Interviewer: The target is a DUF4296 domain-containing protein from unclassified Pelagibacteraceae.

Target sequence: MRKIFLLILVFFYNNLFAYNEDEIICVATYELAIDFFIQMKDEKTSQDIFLRKQELLNKYEEGHFPSEDIEFMRTEIHYAWSNNFDFLPPILENCIKNVK

Starting nanobody, numbered sequentially: EVQLVESGGGLVEAGGSLRLSCVASGLTFSDYGMAWFRQVPGQEREFVSHIYRAGVLKYYADSVKGRFTISRDNAKNAMYLQMNELKPDDTAVYYCAARKWTRRPSRDPDSYRFWGQGTQVTVSS

Modelled complex:
Amino acid sequence: MRKIFLLILVFFYNNLFAYNEDEIICVATYELAIDFFIQMKDEKTSQDIFLRKQELLNKYEEGHFPSEDIEFMRTEIHYAWSNNFDFLPPILENCIKNVK
Amino acid sequence: EVQLVESGGGLVEAGGSLRLSCVASGLTFSDYGMAWFRQVPGQEREFVSHIYRAGVLKYYADSVKGRFTISRDNAKNAMYLQMNELKPDDTAVYYCAARKWTRRPSRDPDSYRFWGQGTQVTVSS
Repeated sequence: MRKIFLLILVFFYNNLFAYNEDEIICVATYELAIDFFIQMKDEKTSQDIFLRKQELLNKYEEGHFPSEDIEFMRTEIHYAWSNNFDFLPPILENCIKNVK
Repeated sequence: EVQLVESGGGLVEAGGSLRLSCVASGLTFSDYGMAWFRQVPGQEREFVSHIYRAGVLKYYADSVKGRFTISRDNAKNAMYLQMNELKPDDTAVYYCAARKWTRRPSRDPDSYRFWGQGTQVTVSS
């Protein structure tokens, strides 16, 4: 009984703090956008995006950030967009509007 | 039970176009990333395209980039593949596949949990 209850609590805890694909995509997108606006010397825009990234990450306890998933997603986005920098604005807009 | 059902395959002359559809049931479609794979008998399944759950981020194999367009309509539980400028090398059985997020490449067929039964596309010269 006690061990089964603890397993149930661990299961619910893990599901409560699980991140989804949209959150991973958006954090990776924000990181790429920050880099872009830093290169364009648009510090105000880069700082706004940084704050949005931090708000999304605040759902996770420090040390449980999905950093490996985010780094992997950055690689996937770079590979997909190697010759098309125009993909960033639509994804960024979707993240800002639809992914808290 | 989860089902993915492809349709829209057929015979078309080189240079022609086809639109494939994949309709899903038994899952919350908007939670899944979706992909198209294709297979020629005697060969391994080849990645064609992936579309992430929001329908904005998309990924294409180099062999189809610029000719194929993947899309999805989450309200209809459907994914599509618009295939333009078809070549005889595009002849294959086309499969739709579904997965939730995983730290594996979208090109890896083993990362997909659910598969359709396939639709034949034949491109004649």

All structures and binding effects here are computed predictions, not measurements.

What does P105→H do in the binder's CDR3?

Designer: It is predicted to be tolerated. Proline rests against target F72, whereas histidine hydrogen-bonds to target E76. The trade seems even, and the starting design remains our reference.

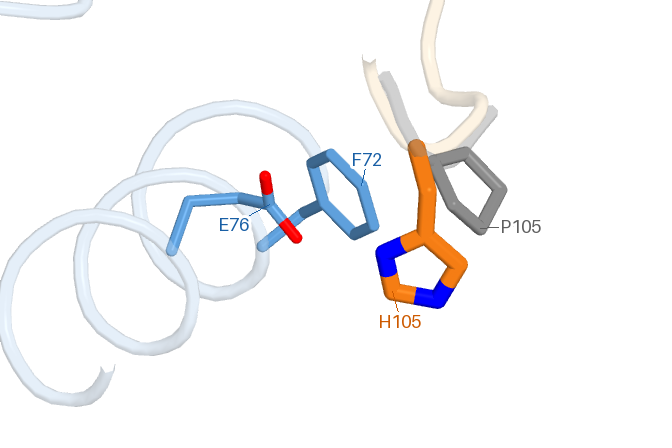
P105→H, with the old side chain gray, the new one orange, and target F72 and E76 blue. Here and below, any dashes link polar atoms that lie close in one sampled model; only those that persist from model to model count as bonds in the text.

Interviewer: And R53→M, in CDR2?

Designer: That scores below the reference. Arginine forms a salt bridge with target D22 and lies against target E21, with a backbone hydrogen bond there too. Methionine cannot pair with an acid, which may explain the drop, but this variant has no reliable pose to inspect.

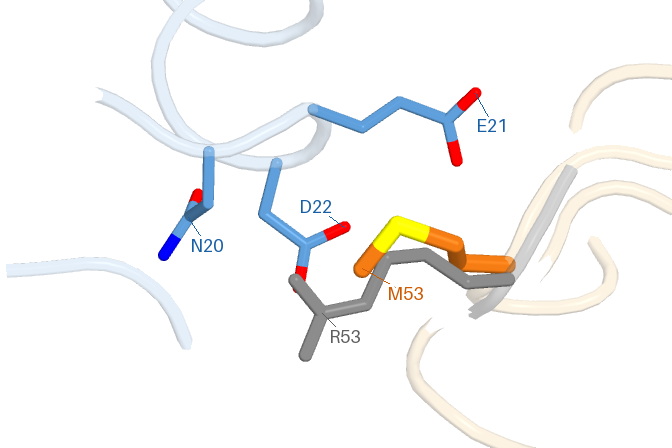
R53→M beside target N20, E21 and D22.

Interviewer: What about R53→N + S106→V?

Designer: The pair scores level with the reference and is not kept. N53 loses the salt bridge but retains the contacts with target E21 and adds a hydrogen bond to it. V106 gains a backbone hydrogen bond to target E76, while binder P105 leaves target F72. The new bonds may offset the losses.

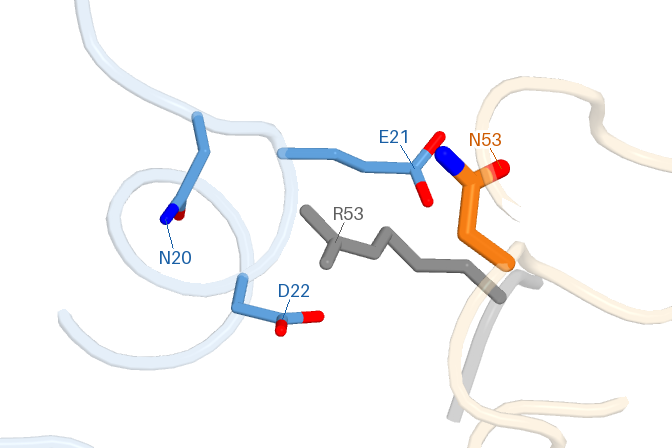
R53→N beside target N20, E21 and D22.

Interviewer: How does S106→L fare?

Designer: It is predicted to be neutral, so serine stays. Both residues only graze target E76, and the added hydrophobic bulk apparently finds nothing to cover.

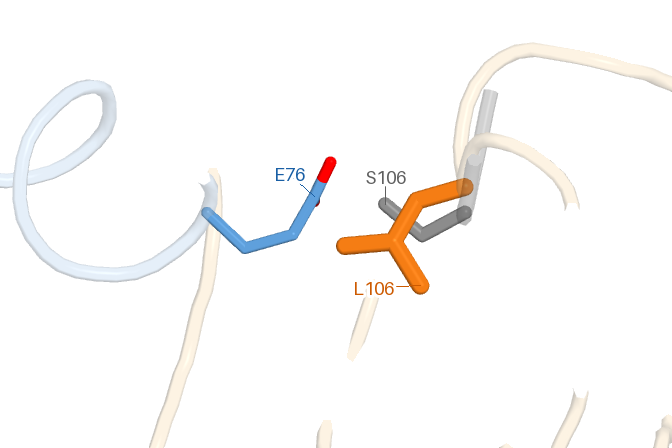
S106→L near target E76.

Interviewer: What happens with L57→F in CDR2?

Designer: It is predicted to strengthen binding and becomes the reference. Leucine touches target I25, I77 and I91. Phenylalanine keeps I77 and I91 and, in this model, exchanges I25 for M73 and A80. The larger ring probably fills this hydrophobic patch between helices more fully.

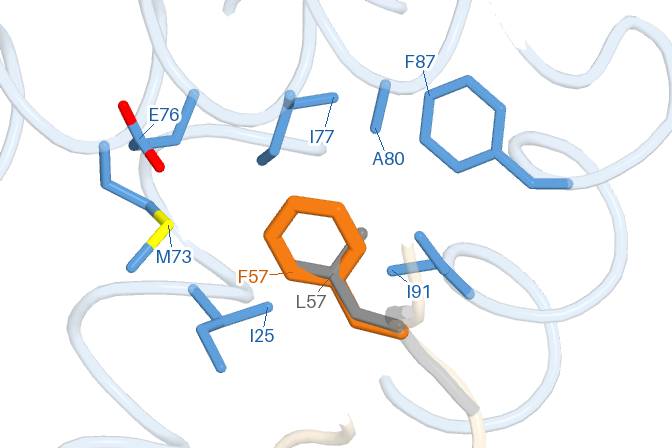
L57→F among target I25, M73, I77, A80 and I91.

Interviewer: And the nearby Y59→L?

Designer: The calculation favors it, and it is carried forward with F57. Leucine touches target Y79 and A80 just as tyrosine does. Elsewhere, target E76 gains a hydrogen bond from binder Y52 and loses its salt bridge with binder R107. The benefit may lie in that rearrangement, since the contacts at position 59 do not explain it.

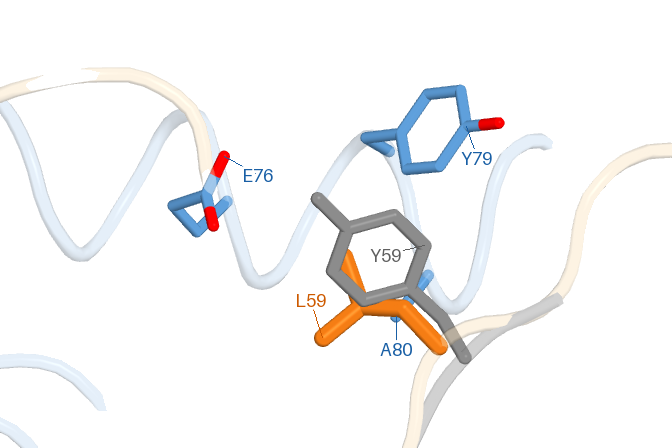
Y59→L with target E76, Y79 and A80.

Interviewer: What does the charge reversal R107→E do?

Designer: It is predicted to be damaging. Arginine lies against target Y79, while glutamate puts a negative charge near target E76, probably causing repulsion. Binder L59 also loses its contact with Y79, and binder S106 its backbone hydrogen bond to E76.

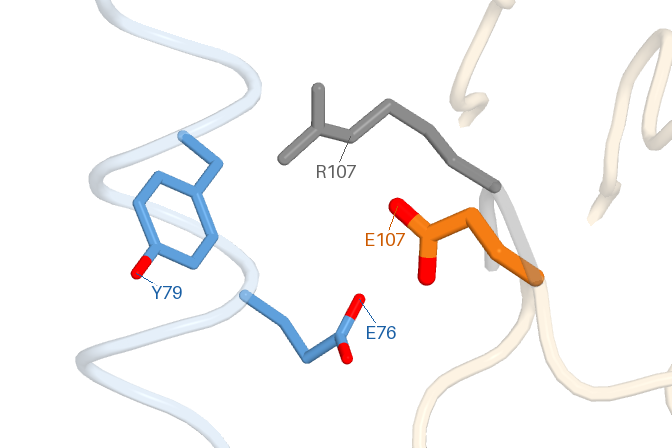
R107→E near target E76 and Y79.

Interviewer: How about R53→Y?

Designer: It scores far below the reference. Tyrosine cannot reproduce arginine's salt bridge to target D22, and its rigid ring may fit poorly beside target E21. That is an inference, because the variant's placement is uncertain.

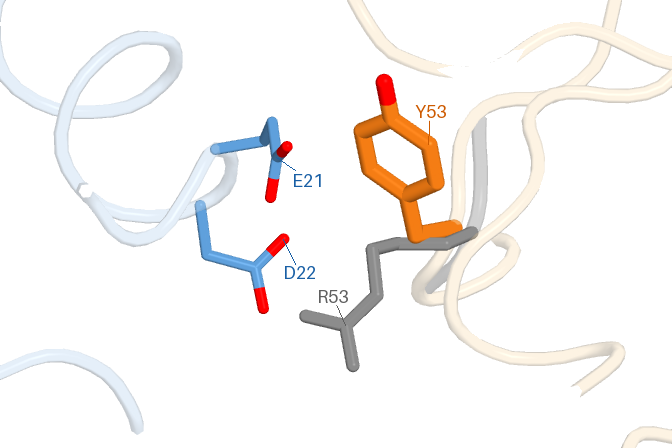
R53→Y beside target E21 and D22.

Interviewer: And S106→H?

Designer: The calculation disfavors it. In the current reference, serine hydrogen-bonds to target E76 through both backbone and side chain. Histidine keeps a hydrogen bond and presses against target E76 and Y79, but the backbone bond goes, as does binder F57's contact with E76. Since valine and leucine are tolerated in the starting background, the cost may reflect disturbed bonding more than size alone.

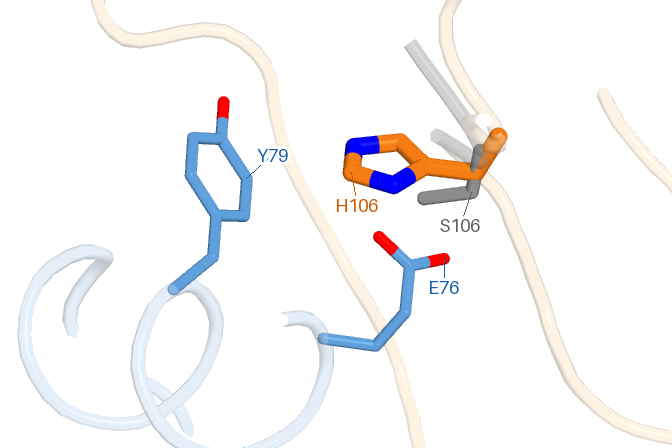
S106→H with target E76 and Y79.

Interviewer: What comes of A54→N + W101→F?

Designer: Together they are predicted to be advantageous, and both enter the reference. F101 touches the same target residues as tryptophan: E21, I24, D69, F72 and M73. Alanine at 54 skims target D22, and asparagine adds only faint contact with I25 and N94. Binder R53 loses its backbone bond to E21, and binder P105 its packing against F72. These contacts do not explain the gain, and neither mutation can be credited alone.

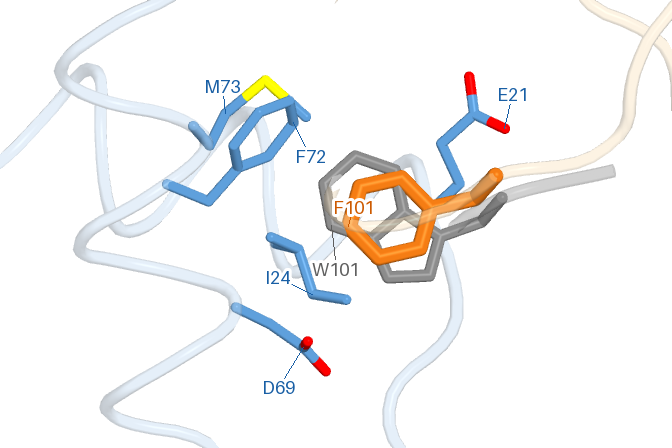
W101→F among target E21, I24, D69, F72 and M73.

Interviewer: What about R53→Y + R103→L?

Designer: That is predicted to weaken binding greatly. In the reference, R53 pairs with target D22, while R103 forms salt bridges with target E68 and D69 and leans on F72. The variant cannot be placed with confidence. Removing both positive charges from an acidic surface is a plausible cause, but R53→Y is very damaging by itself, so the share of R103→L is unknown.

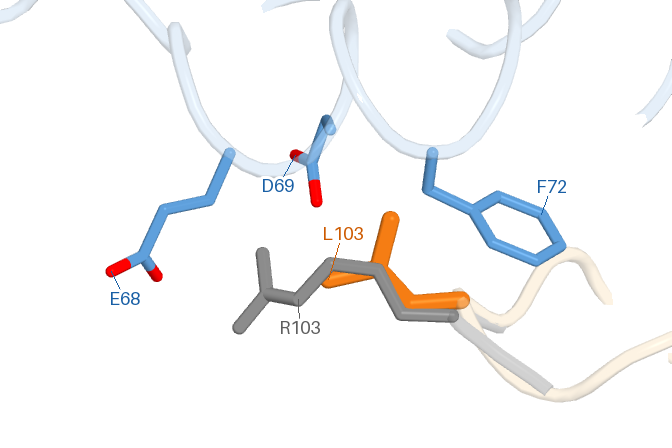
R103→L, laid onto the earlier design's pose, with target E68, D69 and F72.

Interviewer: And Y52→V + R53→N?

Designer: It is strongly disfavored, and no dependable pose emerges. Y52 normally sits against target I25 and M73 and hydrogen-bonds to E76. Valine is shorter and has no hydroxyl, while asparagine gives up the charge facing target D22. The earlier tolerance of N53 casts suspicion on Y52→V, though the background and partner mutation differ.

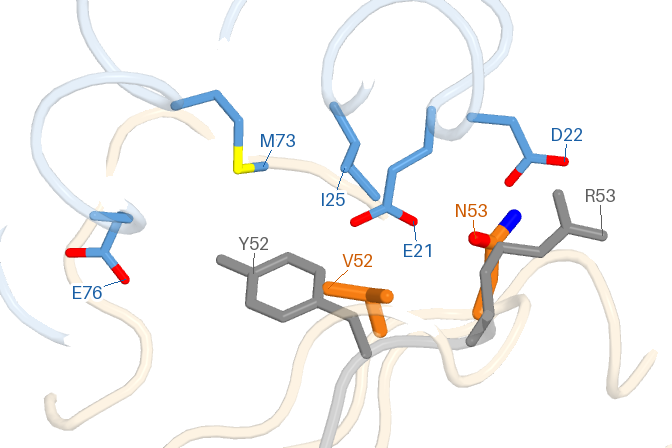
Y52→V + R53→N with target E21, D22, I25, M73 and E76.

Interviewer: How does F101→L + P105→E compare?

Designer: It scores below the reference. L101 touches target Y19 and E21, abandoning the ring's contacts with I24, D69, F72 and M73, and binder R103 also comes off F72. Position 105 only brushes target F72 and E76 either way. Lost aromatic packing is a likely cause, although an extra acid near E76 could contribute.

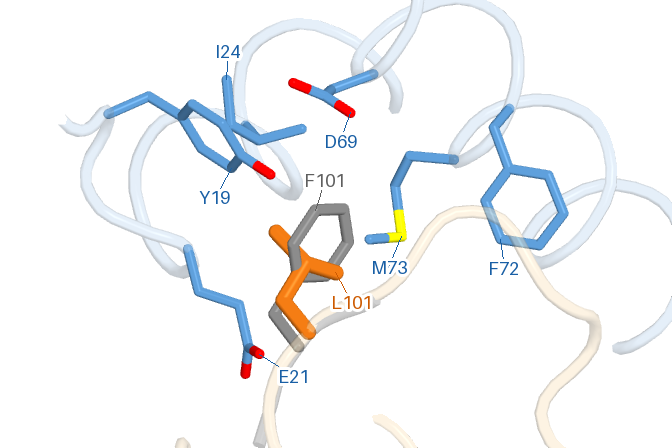
F101→L among target Y19, E21, I24, D69, F72 and M73.

Interviewer: What does F57→I do?

Designer: It is predicted to be highly damaging. In this reference, the ring reaches target I25, M73, E76, I77 and I91. Isoleucine keeps the target's isoleucines but misses M73 and E76, and binder F101 loses target F72. Leucine also misses M73, which suggests that the site rewards the ring's reach as well as hydrophobicity.

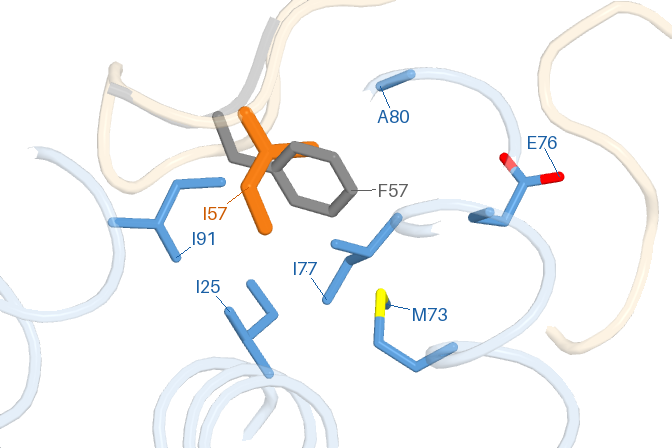
F57→I among target I25, M73, E76, I77, A80 and I91.

Interviewer: And L59→M + T102→D?

Designer: The calculation disfavors the pair. Leucine here touches target Y79, and methionine adds A80. Threonine's glancing contact with target F72 gives way to an aspartate with no stable partner. Binder F57 loses target M73, and binder F101 loses target I24, so the central packing may be loosened by either mutation.

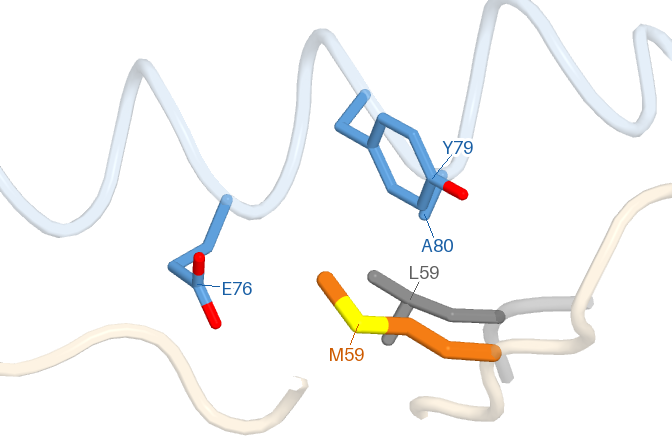
L59→M with target E76, Y79 and A80.

Interviewer: What about R104→M?

Designer: It is predicted to be tolerated, leaving the reference unchanged. Either side chain makes only slight contact with target F72, so this arginine's charge appears dispensable.

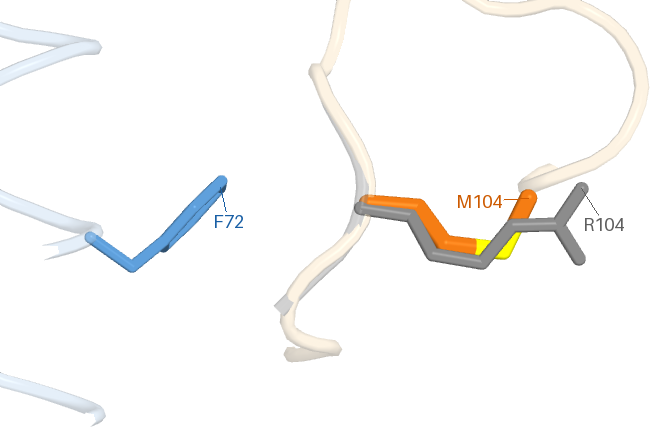
R104→M near target F72.

Interviewer: Which design comes out best overall?

Designer: The one carrying A54→N + L57→F + Y59→L + W101→F. It scores far above the start, and its interface is predicted with moderate confidence.

Its sequence: EVQLVESGGGLVEAGGSLRLSCVASGLTFSDYGMAWFRQVPGQEREFVSHIYRNGVFKLYADSVKGRFTISRDNAKNAMYLQMNELKPDDTAVYYCAARKFTRRPSRDPDSYRFWGQGTQVTVSS

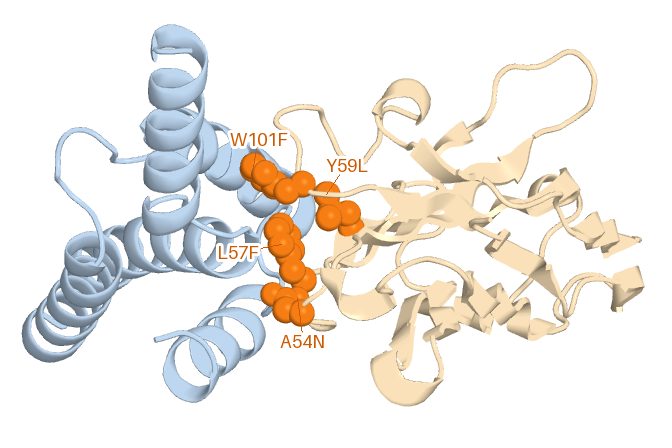
The whole final complex, with the target pale blue, the binder pale orange and the side chains that differ from the start as orange spheres.

Interviewer: What does this target want from a binder?

Designer: The predictions favor aromatic rings on its hydrophobic helical surface. Binder Y52, F57 and F101 converge on target M73, with F57 also covering I25, I77 and I91, and F101 covering I24 and F72. At the edges, binder V56 meets target I91 and N94, and binder L59 and R107 meet target Y79.

They also favor partners for the target's acids: binder R53 for D22, binder R103 for E68 and D69, and the hydroxyls of binder Y52 and S106 for E76. Binder positions 104 and 105 look more forgiving.

The calculations argue against aliphatic replacements for the ring at 57, and probably those at 52 and 101. They also disfavor methionine or tyrosine at 53, histidine at 106, and a negative charge at 107, close to target E76.